# Recognition of an HPF/RaiA family protein by a nanobody

The target was an HPF/RaiA family ribosome-associated protein from Anaeromyxobacter.

Target sequence: MHIDVRTRGFSITPGLRDAIERRLSFALDRYEQRIAGVRVVVGDLNGPRGGEDKSCRVEVRLRGARTVRATALDSDAYTAIGAAAHRAGRAVGRTLQRERATMLELLWLARSLSRSPSAA

Starting nanobody, numbered sequentially like the target: QVQLVESGGGLVQPGGSLRLSCAASRSLFDFFYVGWYRQAPGKERESVASHEYDEPPKYADSVKGRFTISRDNAKNTVYLQMNSLKPEDTAVYYCTTVLNDGYTRSWGQGTQVTVSS

Structure prediction before any mutation:
Amino acid sequence: MHIDVRTRGFSITPGLRDAIERRLSFALDRYEQRIAGVRVVVGDLNGPRGGEDKSCRVEVRLRGARTVRATALDSDAYTAIGAAAHRAGRAVGRTLQRERATMLELLWLARSLSRSPSAA
Amino acid sequence: QVQLVESGGGLVQPGGSLRLSCAASRSLFDFFYVGWYRQAPGKERESVASHEYDEPPKYADSVKGRFTISRDNAKNTVYLQMNSLKPEDTAVYYCTTVLNDGYTRSWGQGTQVTVSS
Repeated sequence: MHIDVRTRGFSITPGLRDAIERRLSFALDRYEQRIAGVRVVVGDLNGPRGGEDKSCRVEVRLRGARTVRATALDSDAYTAIGAAAHRAGRAVGRTLQRERATMLELLWLARSLSRSPSAA
Repeated sequence: QVQLVESGGGLVQPGGSLRLSCAASRSLFDFFYVGWYRQAPGKERESVASHEYDEPPKYADSVKGRFTISRDNAKNTVYLQMNSLKPEDTAVYYCTTVLNDGYTRSWGQGTQVTVSS
């Protein structure tokens, strides 16, 4: 799975990049066949010391053109990354579940509509 | 281009209540994060209450059980209900938001809350 990692307001370290990739893989690997791409942006909002000023936004582009987004803020960058990754995994799961339910409903409807009474 | 206008501050006796309002210039659905910070004289600005989209509100330990963050989406307004106020709650209170892009933070101008006999 390809993960495009970007930062705003600070330099990314190898440790931070590794944490992002591990957390996103853990949250998303079971959906890999349905994912076209993942972008992660970690930002420093330059808030007060001790404030919630580290942001992480995860965008998951699904095959079929839907994009799922999750964002988190925390005073600690690693915590924000973990929370955003977890939320992204849950959001992808909910989205795919809704798509499956819709597909089954449409297949049921199509099957119902294609049934014809016996023509004599 | 977010404007945040706070109101509702003032002087109140210990044990009293105030409700702060933060009127936003755009839909509250444009923010993934809304929050309240405060800054007392000689201290750093600290988070008091916050609400991230689709998550429970969070509160500083010092205000838990006494303060409640809420919103009125029709009025594009965020509230902070402050009950059982203590002199330690005296501060300038600031509204803050972050747009759904995850990066564009805005602050209000602040409203003074003074808890004193």

All structures and binding outcomes described here were predicted by computation, and none was measured in an assay.

## Trial 1: Glu55 to Trp and Arg105 to Glu

In the binder, Glu55 of CDR2 formed a salt bridge with target Arg87, while Arg105 of CDR3 lay against target Leu45 and hydrogen-bonded to the backbone of target Glu52. With Glu55 to Trp and Arg105 to Glu, the binder was predicted to hold the target far less firmly. No reliable complex emerged. The charge reversal may have placed an acid too near target Glu52, although the two edits could not be separated.

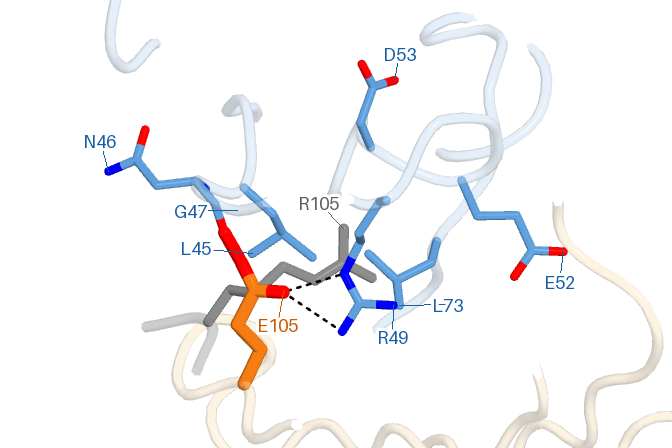
Arg105 to Glu near target Leu45, Arg49 and Glu52, with the old side chain gray, the new one orange and target residues blue. In every panel, a dashed line is a polar contact in that particular model; some don't hold up in repeat predictions, and the text doesn't count them.

## Trial 2: Phe32 to Val, Gly102 to Phe and Tyr103 to Phe

Binder Phe32, in CDR1, rested on target Thr71, Ala72 and Leu73. In CDR3, the Gly102 backbone bonded to target Ser55, and Tyr103 met target Arg8 and Val41. Compared with the parent sequence, the best design so far, the three edits produced looser predicted binding. The binder's position became uncertain, perhaps because a ring at 102 crowded a close backbone contact.

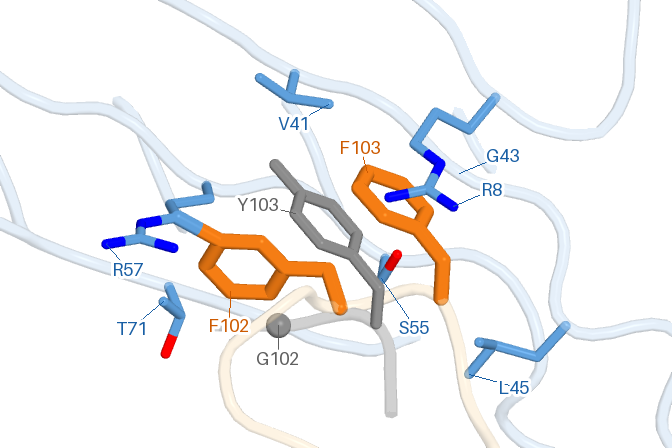
Gly102 to Phe and Tyr103 to Phe near target Arg8, Val41, Ser55 and Thr71.

## Trial 3: Glu52 to Ile

The binder's own Glu52, in CDR2, hydrogen-bonded to the backbone of target Leu73 and paired with target Arg87. The predicted outcome for Glu52 to Ile was a large loss, with no dependable binding mode. A hydrocarbon side chain can neither accept a hydrogen bond nor offset arginine's charge, which probably accounted for the result.

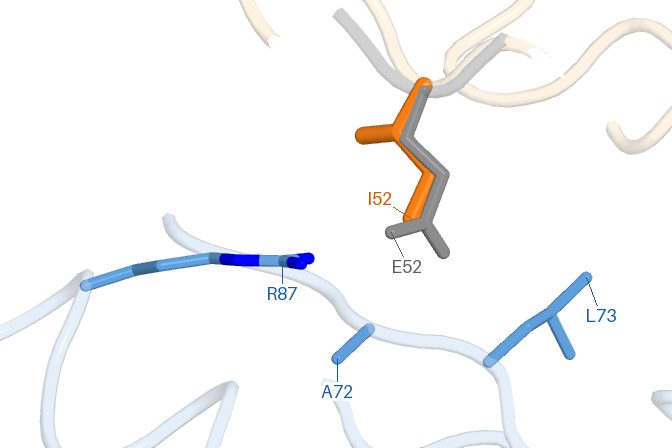
Glu52 to Ile, laid onto the earlier design's pose, beside target Ala72, Leu73 and Arg87.

## Trial 4: Glu55 to Val

Binder Glu55 lay along target Arg87 as well as pairing with its charge. With valine there, the binder was predicted to hold the target about as firmly, and the parent sequence was retained. Val55 scarcely reached Arg87. Of the two glutamates sharing this arginine, the one at 55 appeared dispensable.

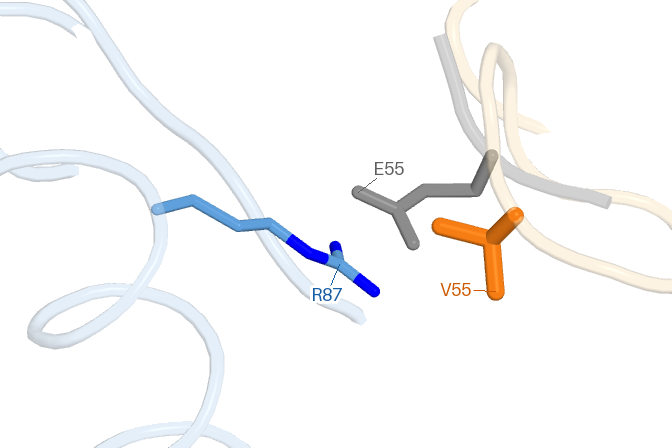
Glu55 to Val beside target Arg87.

## Trial 5: Asp101 to Trp and Tyr103 to Gln

The backbone of binder Asp101 bonded to target Arg57, and Tyr103 leaned on target Arg8 and Val41. Together, the edits produced much looser predicted binding than the parent sequence. No trustworthy structure resulted. Glutamine probably covered the target's strands less well than a flat ring, though the added bulk at 101 could also have interfered.

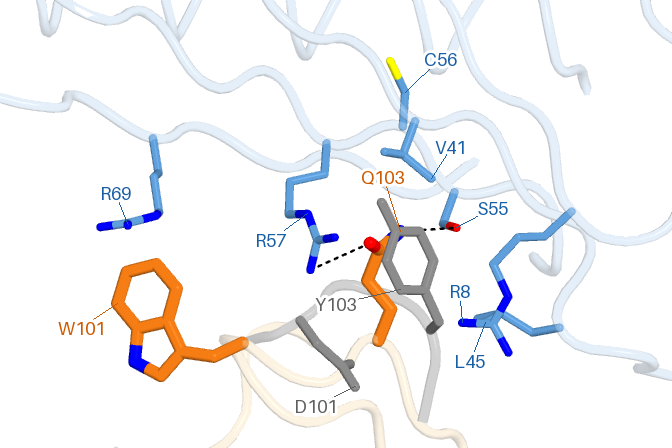
Asp101 to Trp and Tyr103 to Gln near target Arg8, Val41, Ser55 and Arg57.

## Trial 6: Tyr33 to His

Binder Tyr33, in CDR1, touched target Leu73 and Glu52 and hydrogen-bonded to the latter. The predicted outcome for Tyr33 to His was a gain, and the variant became the parent sequence. His33 kept only the Leu73 contact, and binder Arg105 drew away from target Leu45. These contacts did not explain the improvement.

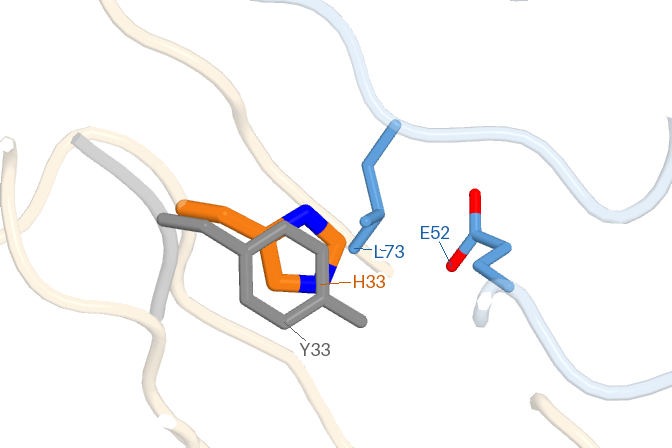
Tyr33 to His beside target Glu52 and Leu73.

## Trial 7: Phe32 to Leu and Gly102 to Leu

Binder Phe32 covered the target strand from Thr71 to Leu73, and Gly102 bonded through its backbone to target Ser55. With leucine at both positions, the binder was predicted to hold the target much less firmly. It could not be placed with confidence. Either the lost ring or the bulk added in place of glycine might have been responsible.

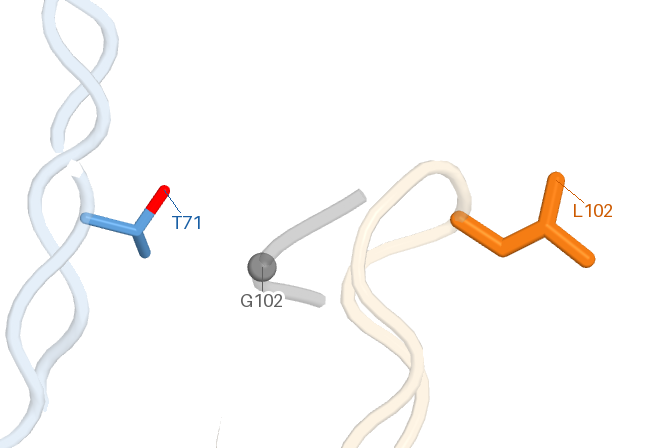
Gly102 to Leu, laid onto the earlier design's pose, beside target Thr71.

## Trial 8: Glu52 to Met and Gly102 to Leu

Binder Glu52 linked the target's Leu73 backbone and Arg87, while Gly102 engaged target Ser55. Relative to the parent sequence, these edits produced far looser predicted binding and no settled complex. Methionine, like isoleucine, lacks the carboxylate that made both links at 52, so the effect of Leu102 remained unknown.

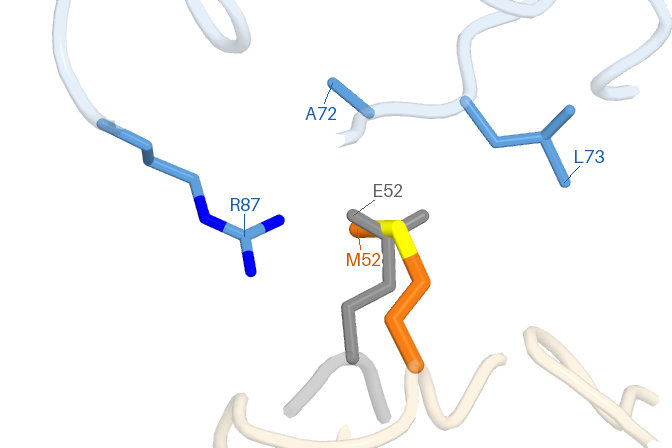
Glu52 to Met near target Ala72, Leu73 and Arg87.

## Trial 9: Ser50 to Trp

Binder Ser50, in CDR2, hydrogen-bonded to target Glu52. The predicted outcome for Ser50 to Trp was a large loss against the parent sequence. The large indole was apparently hard to accommodate in this sequence, but no reliable structure was available to show why.

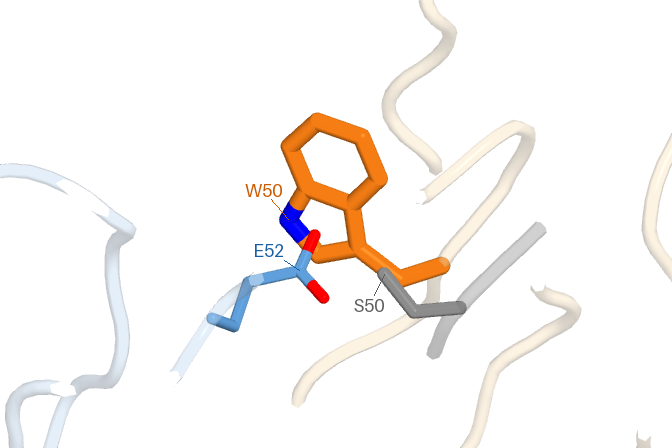
Ser50 to Trp beside target Glu52.

## Trial 10: Glu55 to Gln and Tyr103 to Phe

Binder Glu55 now paired with target Arg87 and Arg90. Tyr103 lay among target Arg8, Val41, Leu45, Ser55 and Arg57, and hydrogen-bonded to the Val41 backbone. With both edits, the binder was predicted to hold the target more firmly, and both were carried forward.

Gln55 stayed against Arg87 without the salt bridges. Phe103 gave up the hydrogen bond, kept its neighbors and added target Gly43, while binder Tyr37 lost contact with target Pro48. A plain ring may have nestled better between the nonpolar residues and the arginine stems, but neither edit could be credited alone.

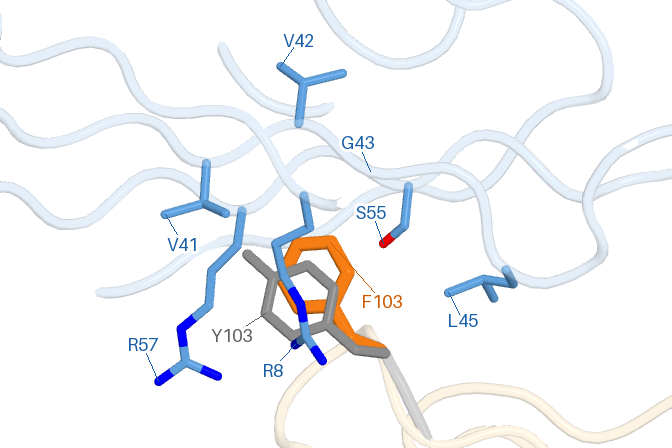
Tyr103 to Phe among target Arg8, Val41, Gly43, Leu45, Ser55 and Arg57.

## Trial 11: His33 to Ile and Phe103 to Gln

Binder His33 touched target Leu73, and Phe103 occupied the broad patch around target Val41. The two edits produced much looser predicted binding than the parent sequence, with no credible arrangement of the chains. Both removed a ring, and this second setback involving Gln103 suggested that the patch preferred an aromatic partner.

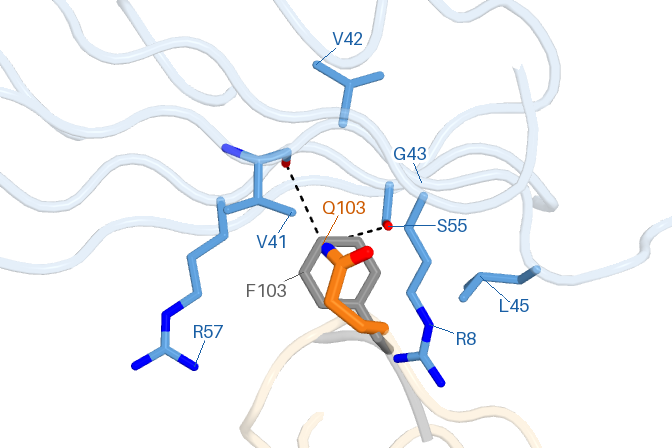
Phe103 to Gln among target Arg8, Val41, Gly43 and Leu45.

## Trial 12: Ser50 to Gly and Gln55 to Thr

Binder Ser50 only grazed target Glu52 in this parent sequence, and Gln55 rested on target Arg87. The predicted outcome for the pair of edits was a loss. Gly50 remained marginal, and Thr55 hardly reached Arg87. Since the similarly short valine had been tolerated at 55, lost reach was not a sufficient explanation, and glycine's flexibility may have contributed.

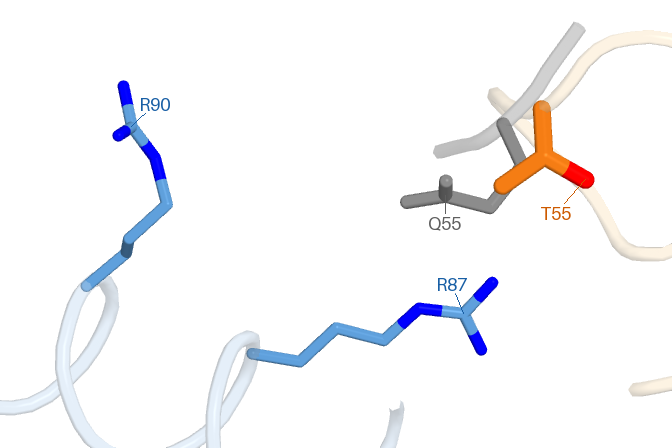
Gln55 to Thr near target Arg87 and Arg90.

## Trial 13: Phe32 to Leu, Lys58 to His and Phe103 to Tyr

Binder Phe32 lay on target Thr71 to Leu73, Lys58 of CDR2 paired with target Glu52, and Phe103 covered the Val41 patch. With the three edits, the binder was predicted to hold the target far less firmly. No clear binding mode remained. Earlier parent sequences had accommodated Tyr103, so the lost ring at 32 or charge at 58 seemed likelier causes.

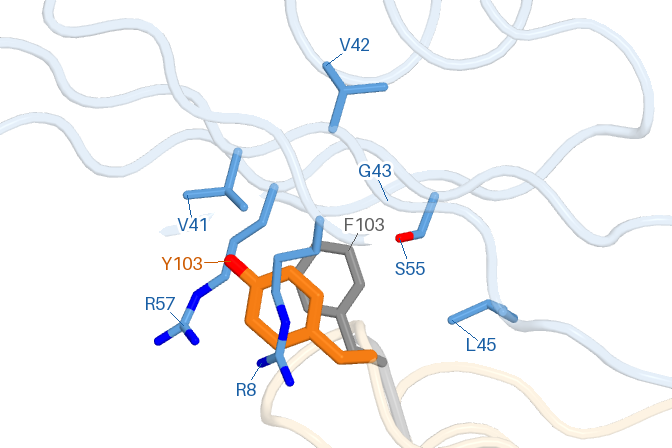
Phe103 to Tyr among target Arg8, Val41, Ser55 and Arg57.

## Trial 14: Ser50 to Trp

Binder Ser50 made only slight contact with target Glu52, in a sequence now carrying Gln55 and Phe103. Tryptophan at 50 produced looser predicted binding than this parent sequence. This time a complex formed, with the indole against target Glu52, but the added contact did not account for the decline.

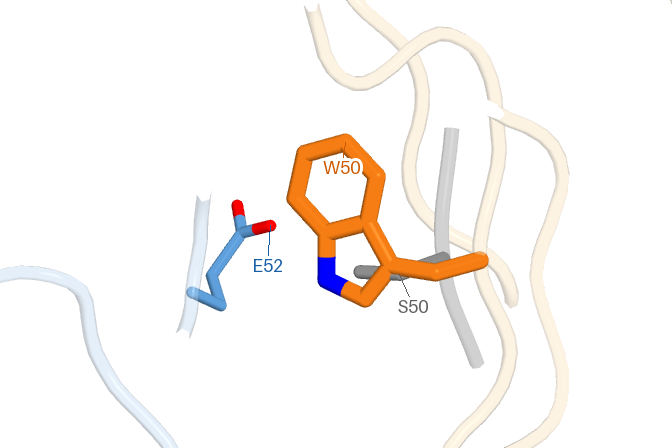
Ser50 to Trp next to target Glu52.

## Trial 15: Phe32 to Gln and Phe103 to Trp

Binder Phe32 spanned target Thr71 to Leu73, and Phe103 reached from target Arg8 to Arg57. The predicted outcome for replacing both was a large loss.

Gln32 hydrogen-bonded to the Thr71 backbone but left Ala72, while Trp103 gained target Val42 and lost Arg57. Binder Glu52 also settled against target Ala72 and Arg87, and binder Val98 against Leu73. The new contacts brought no net benefit, possibly because the larger ring sat less comfortably under CDR3.

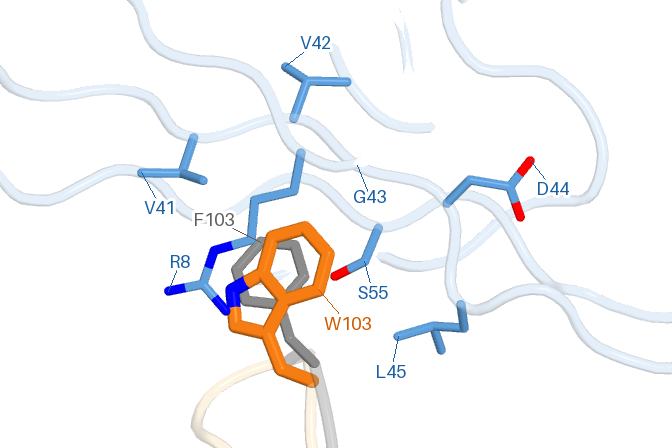
Phe103 to Trp among target Arg8, Val41, Val42, Gly43 and Leu45.

## Trial 16: Asn100 to Asp and Arg105 to Ala

The backbone of binder Asn100, in CDR3, bonded to target Arg57, and Arg105 engaged target Leu45 and the Glu52 backbone. With both edits, the binder was predicted to hold the target much less firmly. Asp100 barely met Arg57, Ala105 kept only Leu45, and binder Glu52 lost its bond to the target Leu73 backbone. Losing hydrogen bonds at several separate sites probably loosened the whole interface.

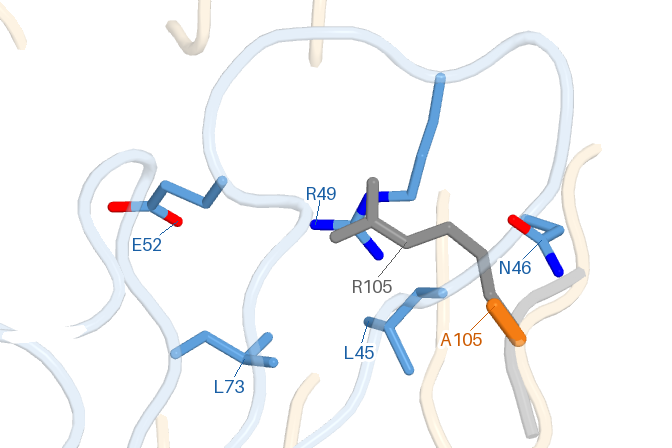
Arg105 to Ala near target Leu45, Arg49 and Glu52.

## Trial 17: Phe32 to His, His33 to Tyr and Asn100 to Glu

Binder Phe32 and His33 shared the target strand around Leu73, and Asn100 made its backbone bond to target Arg57. The three edits produced tighter predicted binding than the parent sequence, and all were carried forward.

His32 rested on target Thr71 and bonded to its backbone. The restored Tyr33 regained its hydrogen bond to target Glu52, and Glu100 preserved the bond to Arg57. Binder Glu52 and Val98 gained contacts with target Ala72 and Leu73, respectively. Histidine may have helped by combining a ring with a polar group, although no edit was isolated.

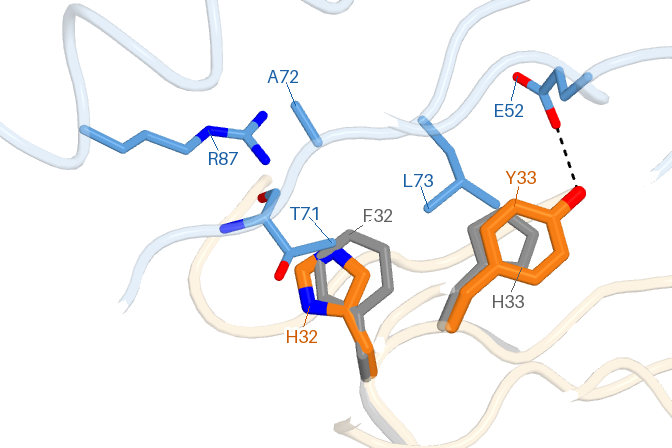
Phe32 to His and His33 to Tyr near target Glu52, Thr71, Ala72 and Leu73.

## Trial 18: Phe29 to Ser and Ser50 to Trp

Binder Phe29, in CDR1, had no consistent target contact, and Ser50 again hydrogen-bonded to target Glu52. The predicted outcome for the two edits was a gain, and the variant became the parent sequence.

Ser29 likewise made no steady contact, and Trp50 lay against target Glu52. Binder Lys58 lost a salt bridge with target Asp74 and approached the similarly charged Arg87. These changes did not explain the gain. Because Trp50 had twice been unfavorable alone, Ser29 or the edits of trial 17 may have altered its effect or outweighed its cost.

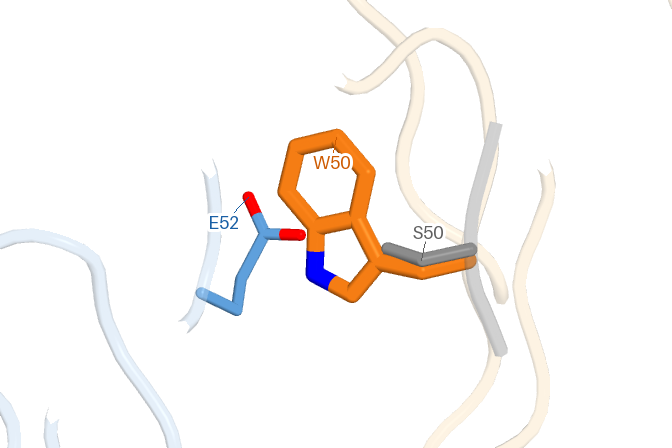
Ser50 to Trp alongside target Glu52.

## Trial 19: Asp101 to Asn and Arg105 to Tyr

Binder Asp101 only brushed target Arg57, while Arg105 still held target Leu45 and the Glu52 backbone. With these edits, the binder was predicted to hold the target far less firmly.

Asn101 stayed marginal, and Tyr105 exchanged both arginine contacts for target Gly47 and Pro48. Binder Trp50 gained a hydrogen bond to target Glu52 as Ser47 lost one, and Phe103 left target Arg57. Arginine's long, hydrogen-donating side chain probably suited this target loop better than a rigid ring.

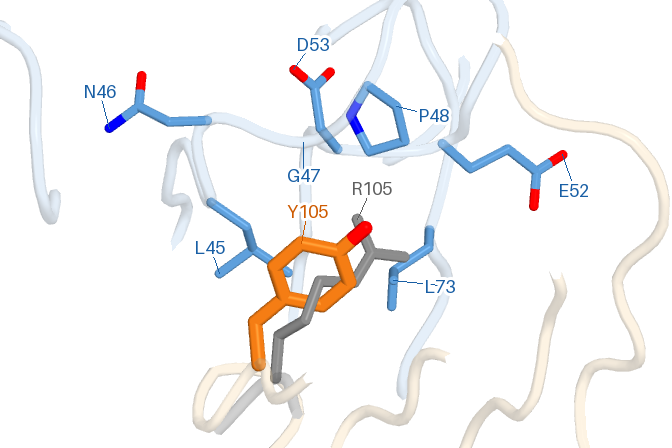
Arg105 to Tyr near target Leu45, Gly47, Pro48 and Glu52.

## The final design

The best design was that of trial 18, which had a confidently modelled interface and far better predicted binding than the start. It carried Phe29 to Ser, Phe32 to His, Ser50 to Trp, Glu55 to Gln, Asn100 to Glu and Tyr103 to Phe.

Final sequence: QVQLVESGGGLVQPGGSLRLSCAASRSLSDFHYVGWYRQAPGKERESVAWHEYDQPPKYADSVKGRFTISRDNAKNTVYLQMNSLKPEDTAVYYCTTVLEDGFTRSWGQGTQVTVSS

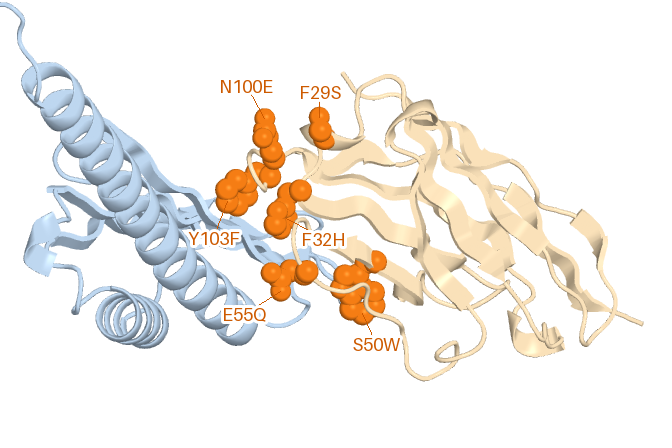
The final complex, with the target pale blue, the binder pale orange and side chains that differ from the start as orange spheres.

## What the target asked of a binder

The predictions favored a glutamate at binder position 52, joining the target's Leu73 backbone and Arg87. Position 55 needed no charge, and glutamine served there. Target Glu52 was surrounded by hydrogen bonds, to its side chain from binder Tyr33 and framework Ser47, and to its backbone from framework Tyr37 and Arg105.

On the target's strands, the predictions favored phenylalanine at binder 103 over the Val41 patch, histidine at 32 against Thr71, and CDR3 backbone bonds from positions 100 and 102 to Arg57 and Ser55. Binder Val98 supplied nonpolar contact with target Leu45 and Leu73.

Nonpolar residues at binder 52 were disfavored. So were bulk at 102, aliphatic residues at 32, glutamine or tryptophan at 103 and replacements for Arg105, though these were tested only alongside other edits. Positions 33 and 50 depended on context, and a richer set of contacts did not by itself mean stronger predicted binding.